Side-chain replacements in a minibinder against a DNA-binding protein

The target was a DNA-binding protein, or possibly a single domain of one.

Target sequence: MKYRVGNVQLVCPCCQNDTFDKDYRQLNTRGATLFGLDWANRDATILICRQCSYISWFMKEPEAVR

Its binding site lay mostly on beta strands, with hydrophobic and aromatic side chains bordered by charged ones. The binder was an 82-residue miniprotein.

Starting binder sequence: SEEYKRRLADEQMPYIAKLFELIESTLAERGELEGAVVIISVLYDSNGIWSVTADVNGQPFVGVDKSIREAFAQVMRKVRAN

Predicted complex (target, then binder):
Amino acid sequence: MKYRVGNVQLVCPCCQNDTFDKDYRQLNTRGATLFGLDWANRDATILICRQCSYISWFMKEPEAVR
Amino acid sequence: SEEYKRRLADEQMPYIAKLFELIESTLAERGELEGAVVIISVLYDSNGIWSVTADVNGQPFVGVDKSIREAFAQVMRKVRAN
Repeated sequence: MKYRVGNVQLVCPCCQNDTFDKDYRQLNTRGATLFGLDWANRDATILICRQCSYISWFMKEPEAVR
Repeated sequence: SEEYKRRLADEQMPYIAKLFELIESTLAERGELEGAVVIISVLYDSNGIWSVTADVNGQPFVGVDKSIREAFAQVMRKVRAN
């Protein structure tokens, strides 16, 4: 899948591949809710270059391109 | 390998979390958090070198080292100094 941020289509700076696998990681600690505080309930989006090991991390999910 | 890529992401995760927290708190203090574009990119190359880039609204902060801890520390120091 190809992706963009704003008007900029993403390419891997390492190998110039423009296709990525999307996955998610939760960035809060184990048991993220601390007695009524839940400011760490976030999923970061990662894009993993399909050709190499370049990983990009986004707090706001990038947009898929057709 | 998919297992290698998954482990690589998992290894980065605690450093990523700390760096995002720093960047977001810094932007919030300036009233700039809403609408901000923050991208953190990590490469571990064939020479065993970590390259970390935090792109904050188009402004890059780069760290490069053999230690993942030090590569992220370089970026964090640059973000704090800005």

The binder's first helix lay across target L27, I48 and W57, while its first strand paired with the target's backbone at I55 and W57. Each mutant was made from the running best and compared with it. All structures and binding effects here were computed, not measured, and they may be mistaken.

1. I16M changed a binder helix residue that rested against target L27 and W57. The modelled interaction got weaker, and the starting design remained the running best. Methionine kept the W57 contact but lost L27, perhaps because a flexible, unbranched chain filled the space less snugly.

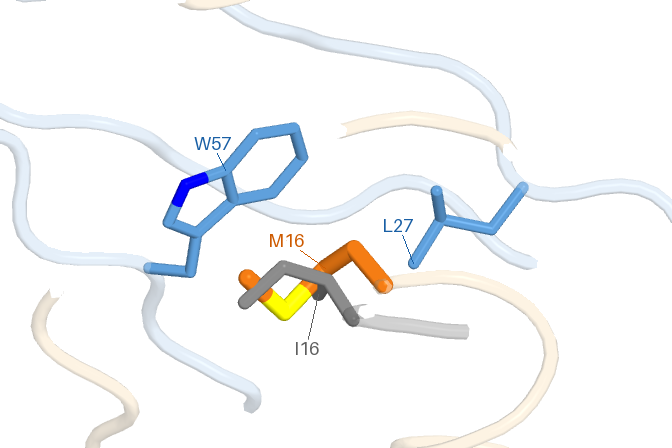
Binder I16M beside target L27 and W57, with the old side chain in gray, the new one in orange and target residues in blue. Each close-up shows one of several predicted models, with close polar atoms joined by dashes; some don't hold up in repeat predictions, and the text doesn't count them.

2. S41R replaced a strand serine that hydrogen-bonded to target Y54 and S56. This mutant ranked worse and was dropped. Arginine touched both residues but bonded only to S56, and binder K5 lost its bonds to the backbone of target C49 and R50. The short hydroxyl was probably better placed to bridge Y54 and S56.

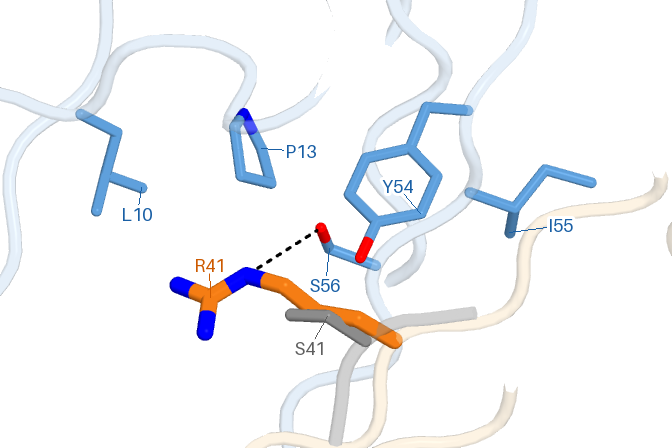
Binder S41R with target L10, P13, Y54, I55 and S56.

3. A9T enlarged a helix alanine that only grazed target R25, I46, I55 and W57. The ranking hardly moved, so alanine stayed. Threonine hydrogen-bonded to R25 and pressed against I55 and W57, while binder K5 traded bonds to the backbone of target C49 and R50 for a salt bridge to target D21. Gains and losses may have cancelled.

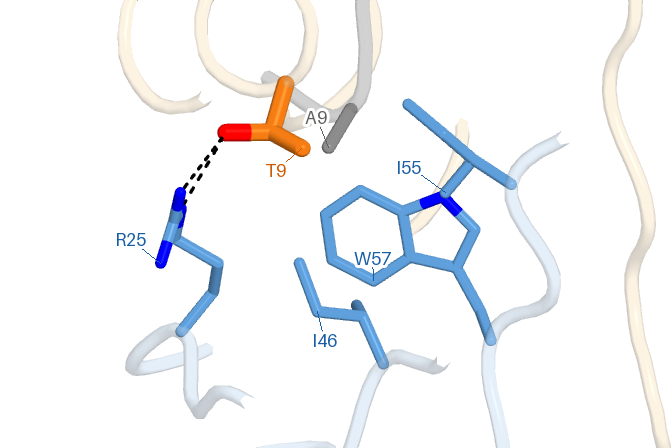
Binder A9T among target R25, I46, I55 and W57.

4. V37L lengthened a binder loop residue that just reached target V5. The modelled interaction got stronger, making this the running best. Leucine settled against V5, and binder M13 gained contact with target L27. The extra carbon likely closed a gap between hydrophobic surfaces.

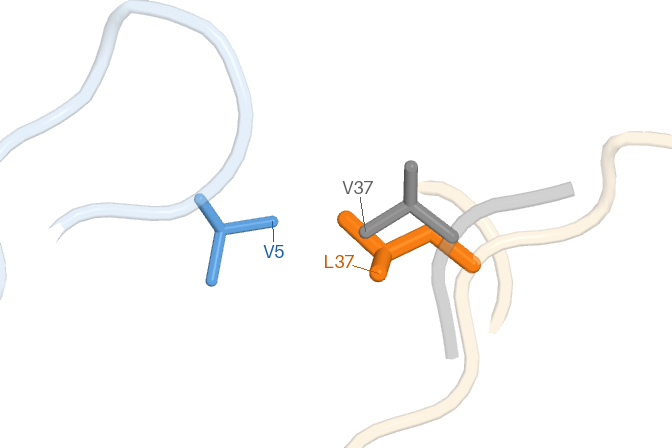
Binder V37L next to target V5.

5. L43I put an isomer in place of the strand leucine that lay against target C14 and Y54. It ranked far worse and was set aside. The binder could not be placed reliably, leaving no new contacts to read. Since both residues are hydrophobic, the position of the branch probably mattered.

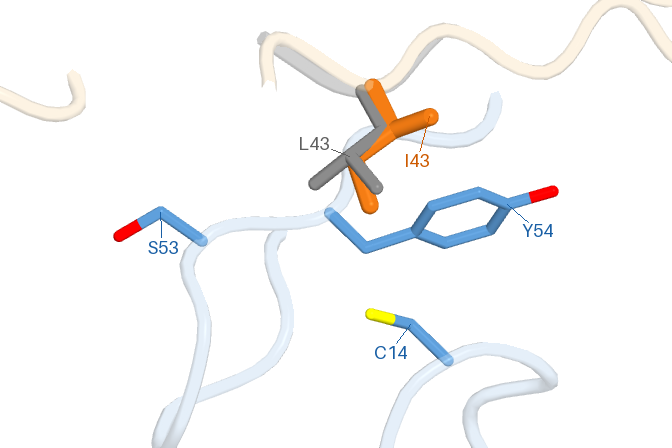
Binder L43I with target C14, S53 and Y54.

6. I40V shortened a strand residue whose backbone hydrogen-bonded to that of target W57. The modelled interaction weakened, and isoleucine was kept. The backbone bond survived, but binder M13 lost touch with target L27. The missing methyl group may have helped support the binder's helix.

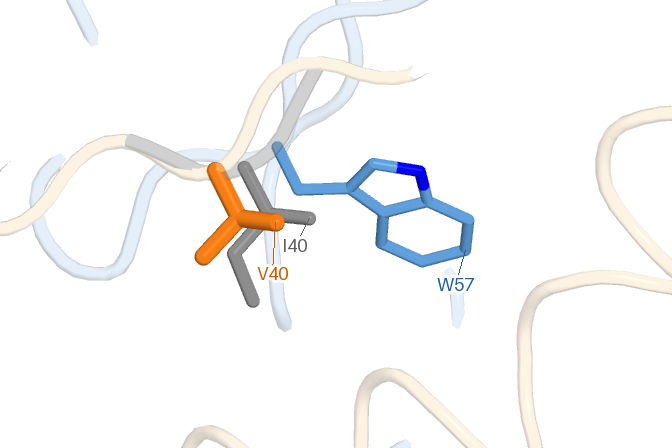
Binder I40V alongside target W57.

7. A9W put tryptophan where alanine had lightly brushed target R25, I46, I55 and W57. The mutant ranked far worse and was discarded. No dependable binding arrangement emerged. A space that accepted threonine was probably too small for a bulky double ring.

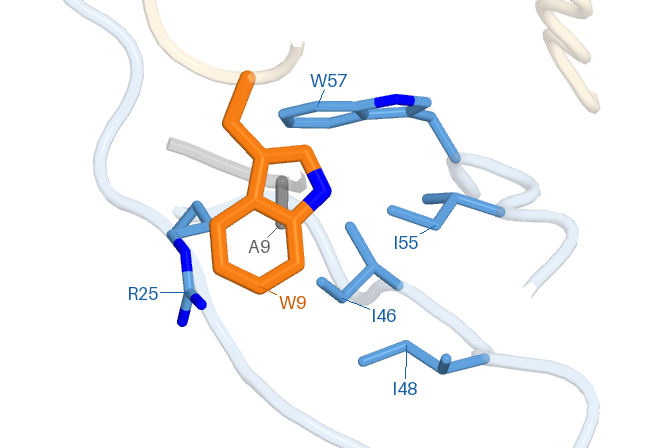
Binder A9W among target R25, I46, I48, I55 and W57.

8. L8F changed a helix leucine that, in the running best, made only glancing contact with target S53 and I55. The ranking was far worse, so leucine stayed. The prediction gave no trustworthy placement for the binder, possibly because the rigid ring could not fit where leucine had.

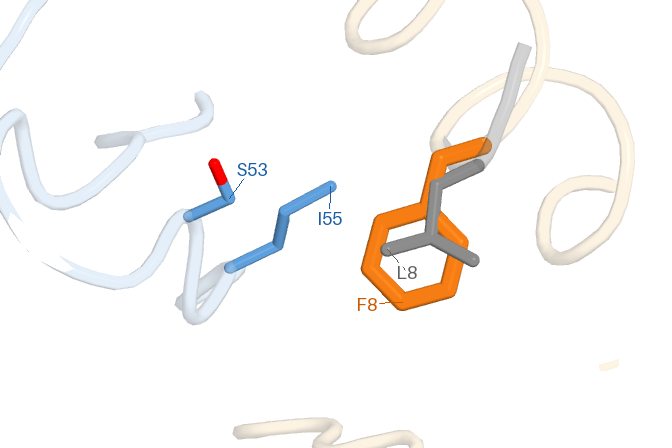
Binder L8F near target S53 and I55.

9. L8D swapped the same leucine, beside target S53 and I55, for a short acid. The modelled interaction became much weaker, and the replacement was dropped. Aspartate only skimmed I55. Binder K5 and S41 lost hydrogen bonds to target C49 and Y54, respectively, and binder M13 left target L27. Together with L8F, this suggested that leucine's shape and hydrophobicity held neighbouring contacts in place.

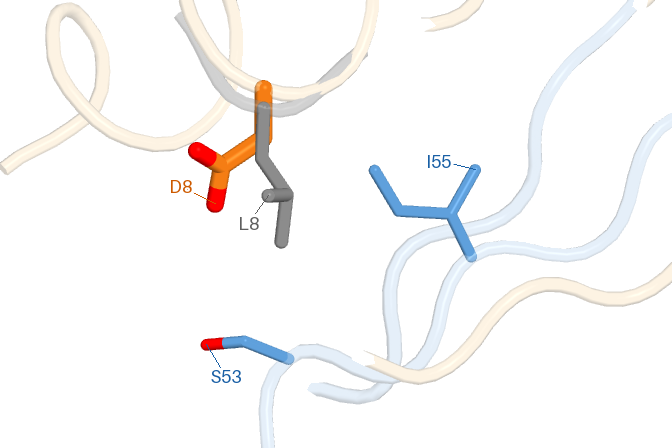
Binder L8D near target S53 and I55.

10. Y44F removed the hydroxyl from a strand tyrosine that scarcely met target S53. It ranked about the same and was not adopted. Phenylalanine made a backbone hydrogen bond to S53, and the hydroxyl appeared to contribute little.

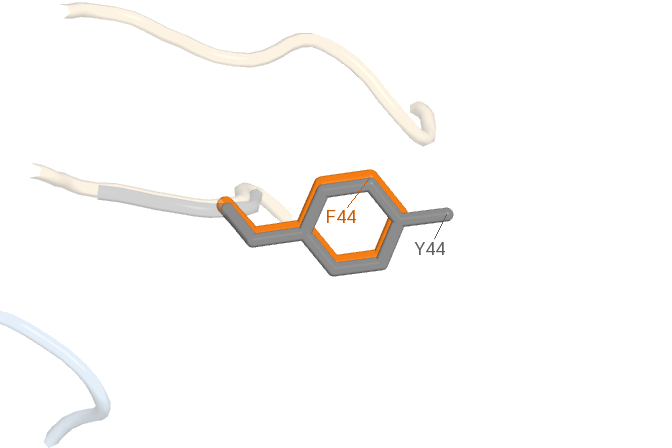
Binder Y44F, with no target residue near enough to be drawn.

11. E29D shortened a helix glutamate that had no consistent partner on the target. The modelled interaction was essentially unchanged, and glutamate stayed. Aspartate found no partner either, so keeping the charge while trimming the length probably altered little.

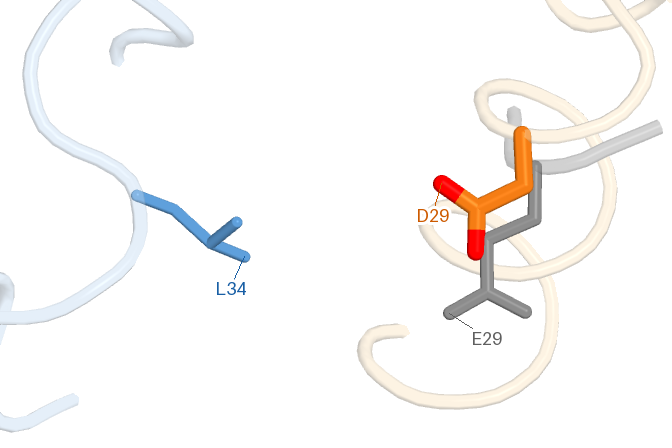
Binder E29D with target L34.

12. D10Y replaced the helix aspartate that formed a salt bridge with target R25. This mutant ranked far worse and went no further. Tyrosine made no lasting target contact, and binder K5 lost its bond to the backbone of target C49. Removing the negative partner of R25 was the likely cost.

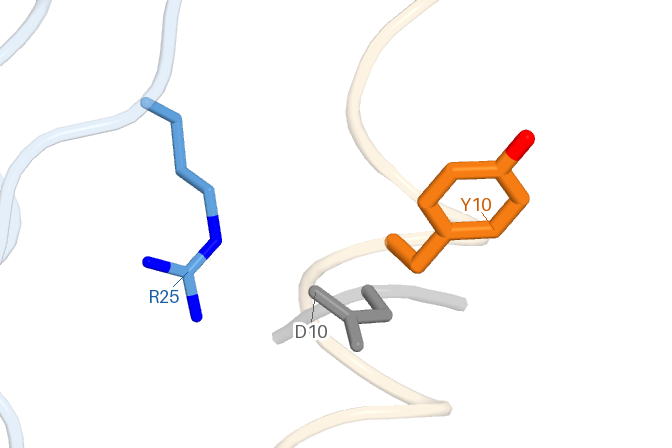
Binder D10Y with target R25.

13. V38R put a long, positive side chain in place of a strand valine that grazed target W57. The mutant ranked better and became the running best, now carrying V37L/V38R. Arginine sat near target R42, a pairing of like charges that would normally repel. The contacts did not explain the gain.

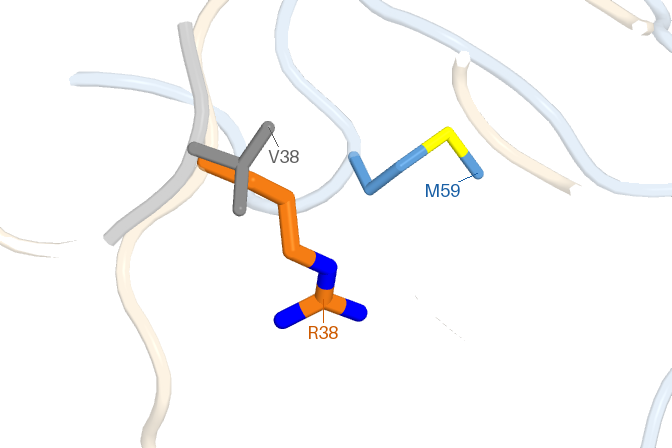
Binder V38R with target M59.

14. V42E changed a strand valine whose backbone paired with that of target I55. The modelled interaction got much weaker, so valine was retained. Glutamate lay against target Y54 and the backbone bond was gone. Other contacts shifted too, with binder K5 losing its bond to target C49. A charged residue less suited to strands probably disturbed the pairing.

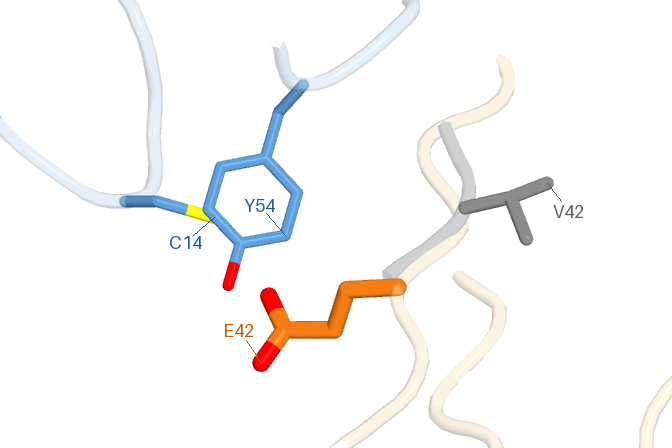
Binder V42E with target C14 and Y54.

15. E2L replaced a glutamate at the start of the helix, which had sat near target D21 in the starting design but had no stable contact in the running best. A stronger modelled interaction followed, and the replacement was carried forward. Leucine nestled against target D21 and I48, binder R6 gained a salt bridge to target D23, and binder K5 met target S53. Exchanging an acid for a hydrophobic group beside an acidic patch likely helped this end of the helix settle.

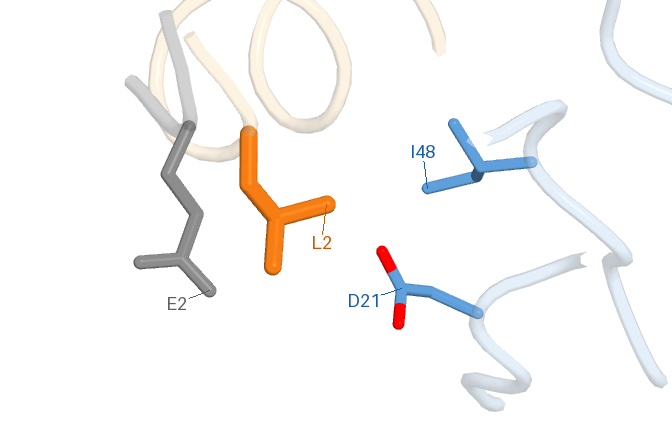
Binder E2L beside target D21 and I48.

16. L43S put a small polar residue in place of the leucine resting on target C14 and Y54. It ranked far worse and was rejected. No reliable complex was predicted. With isoleucine also disfavored, this position seemed to need both leucine's hydrophobic bulk and its shape.

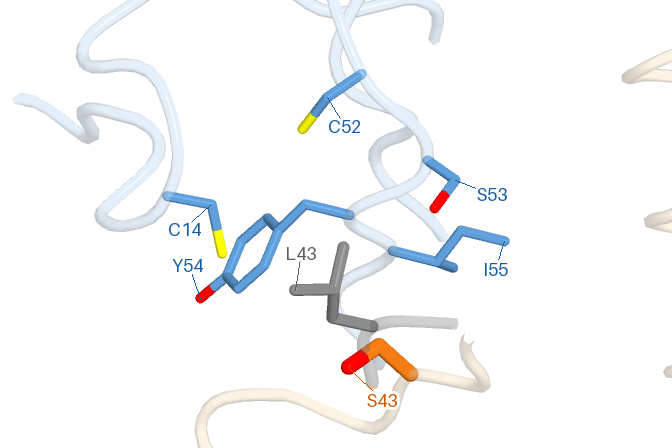
Binder L43S with target C14, C52, S53, Y54 and I55.

17. I16V trimmed the helix isoleucine, which by now leaned only on target W57. The ranking stayed about level, and isoleucine was kept. Valine held the W57 contact, while binder K5 gained a bond to the backbone of target R50 and binder E21 lost contact with target R30. Set beside I16M, this suggested that a compact, branched shape mattered more than length.

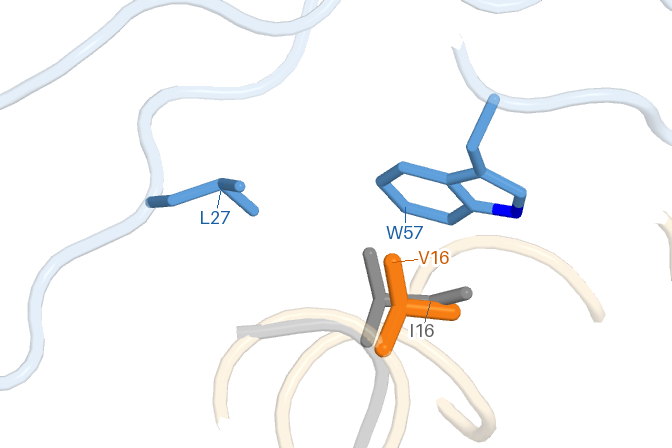
Binder I16V beside target L27 and W57.

18. E21Q neutralized a helix glutamate that lay against target R30. The modelled interaction was about as strong as before, and the running best stood. Glutamine touched target W39 instead, as did binder E24, apparently an even exchange.

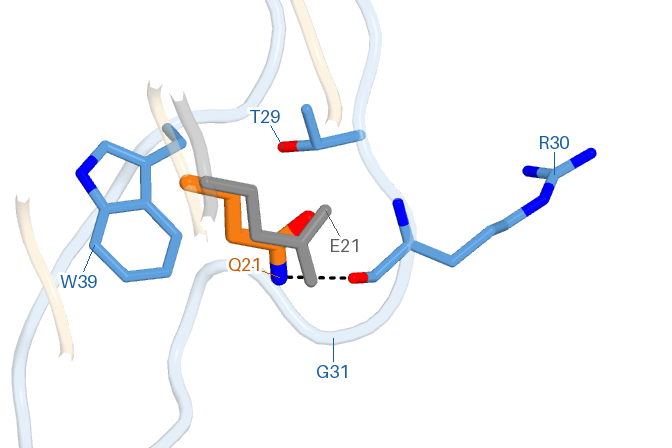
Binder E21Q with target T29, R30, G31 and W39.

The best design overall carried E2L/V37L/V38R. It ranked far better than the starting design, and its interface was predicted with confidence.

Final binder sequence: SLEYKRRLADEQMPYIAKLFELIESTLAERGELEGALRIISVLYDSNGIWSVTADVNGQPFVGVDKSIREAFAQVMRKVRAN

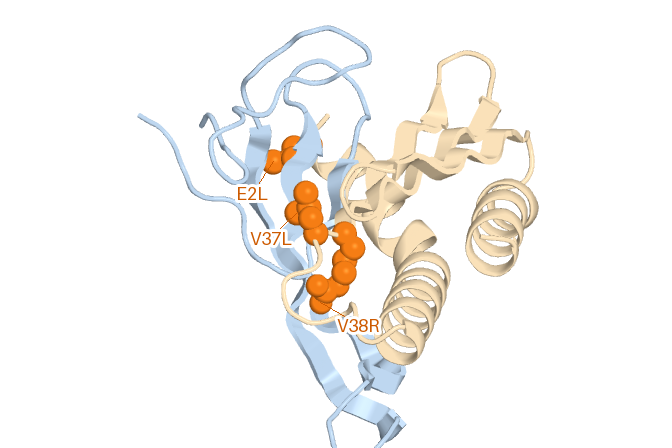
The whole final complex, with the target in pale blue, the binder in pale orange and the side chains of E2L/V37L/V38R as orange spheres.

Against this target, the predictions favored a binder strand paired through I40 and V42 with the backbone of target W57 and I55. Along that strand, they preferred isoleucine at 40, valine at 42, a small serine at 41 to bond with target Y54 and S56, and leucine at 43 against target C14 and Y54. On the binder helix, they favored leucine at 8, a small residue at 9, an acid at 10 facing target R25, and a branched hydrophobic residue at 16 over target W57. Binder K5, Q12, M13, F20 and E24 also formed part of the interface, though no mutant tested them.

The predicted gains came from positions that had made little contact: leucine at binder 2 and 37, reaching target I48 and V5, and arginine at 38, for reasons that remained unclear. The predictions weighed most heavily against aromatic rings at binder positions 8, 9 and 10, acids at 8 and 42, and reshaping or shrinking the leucine at 43.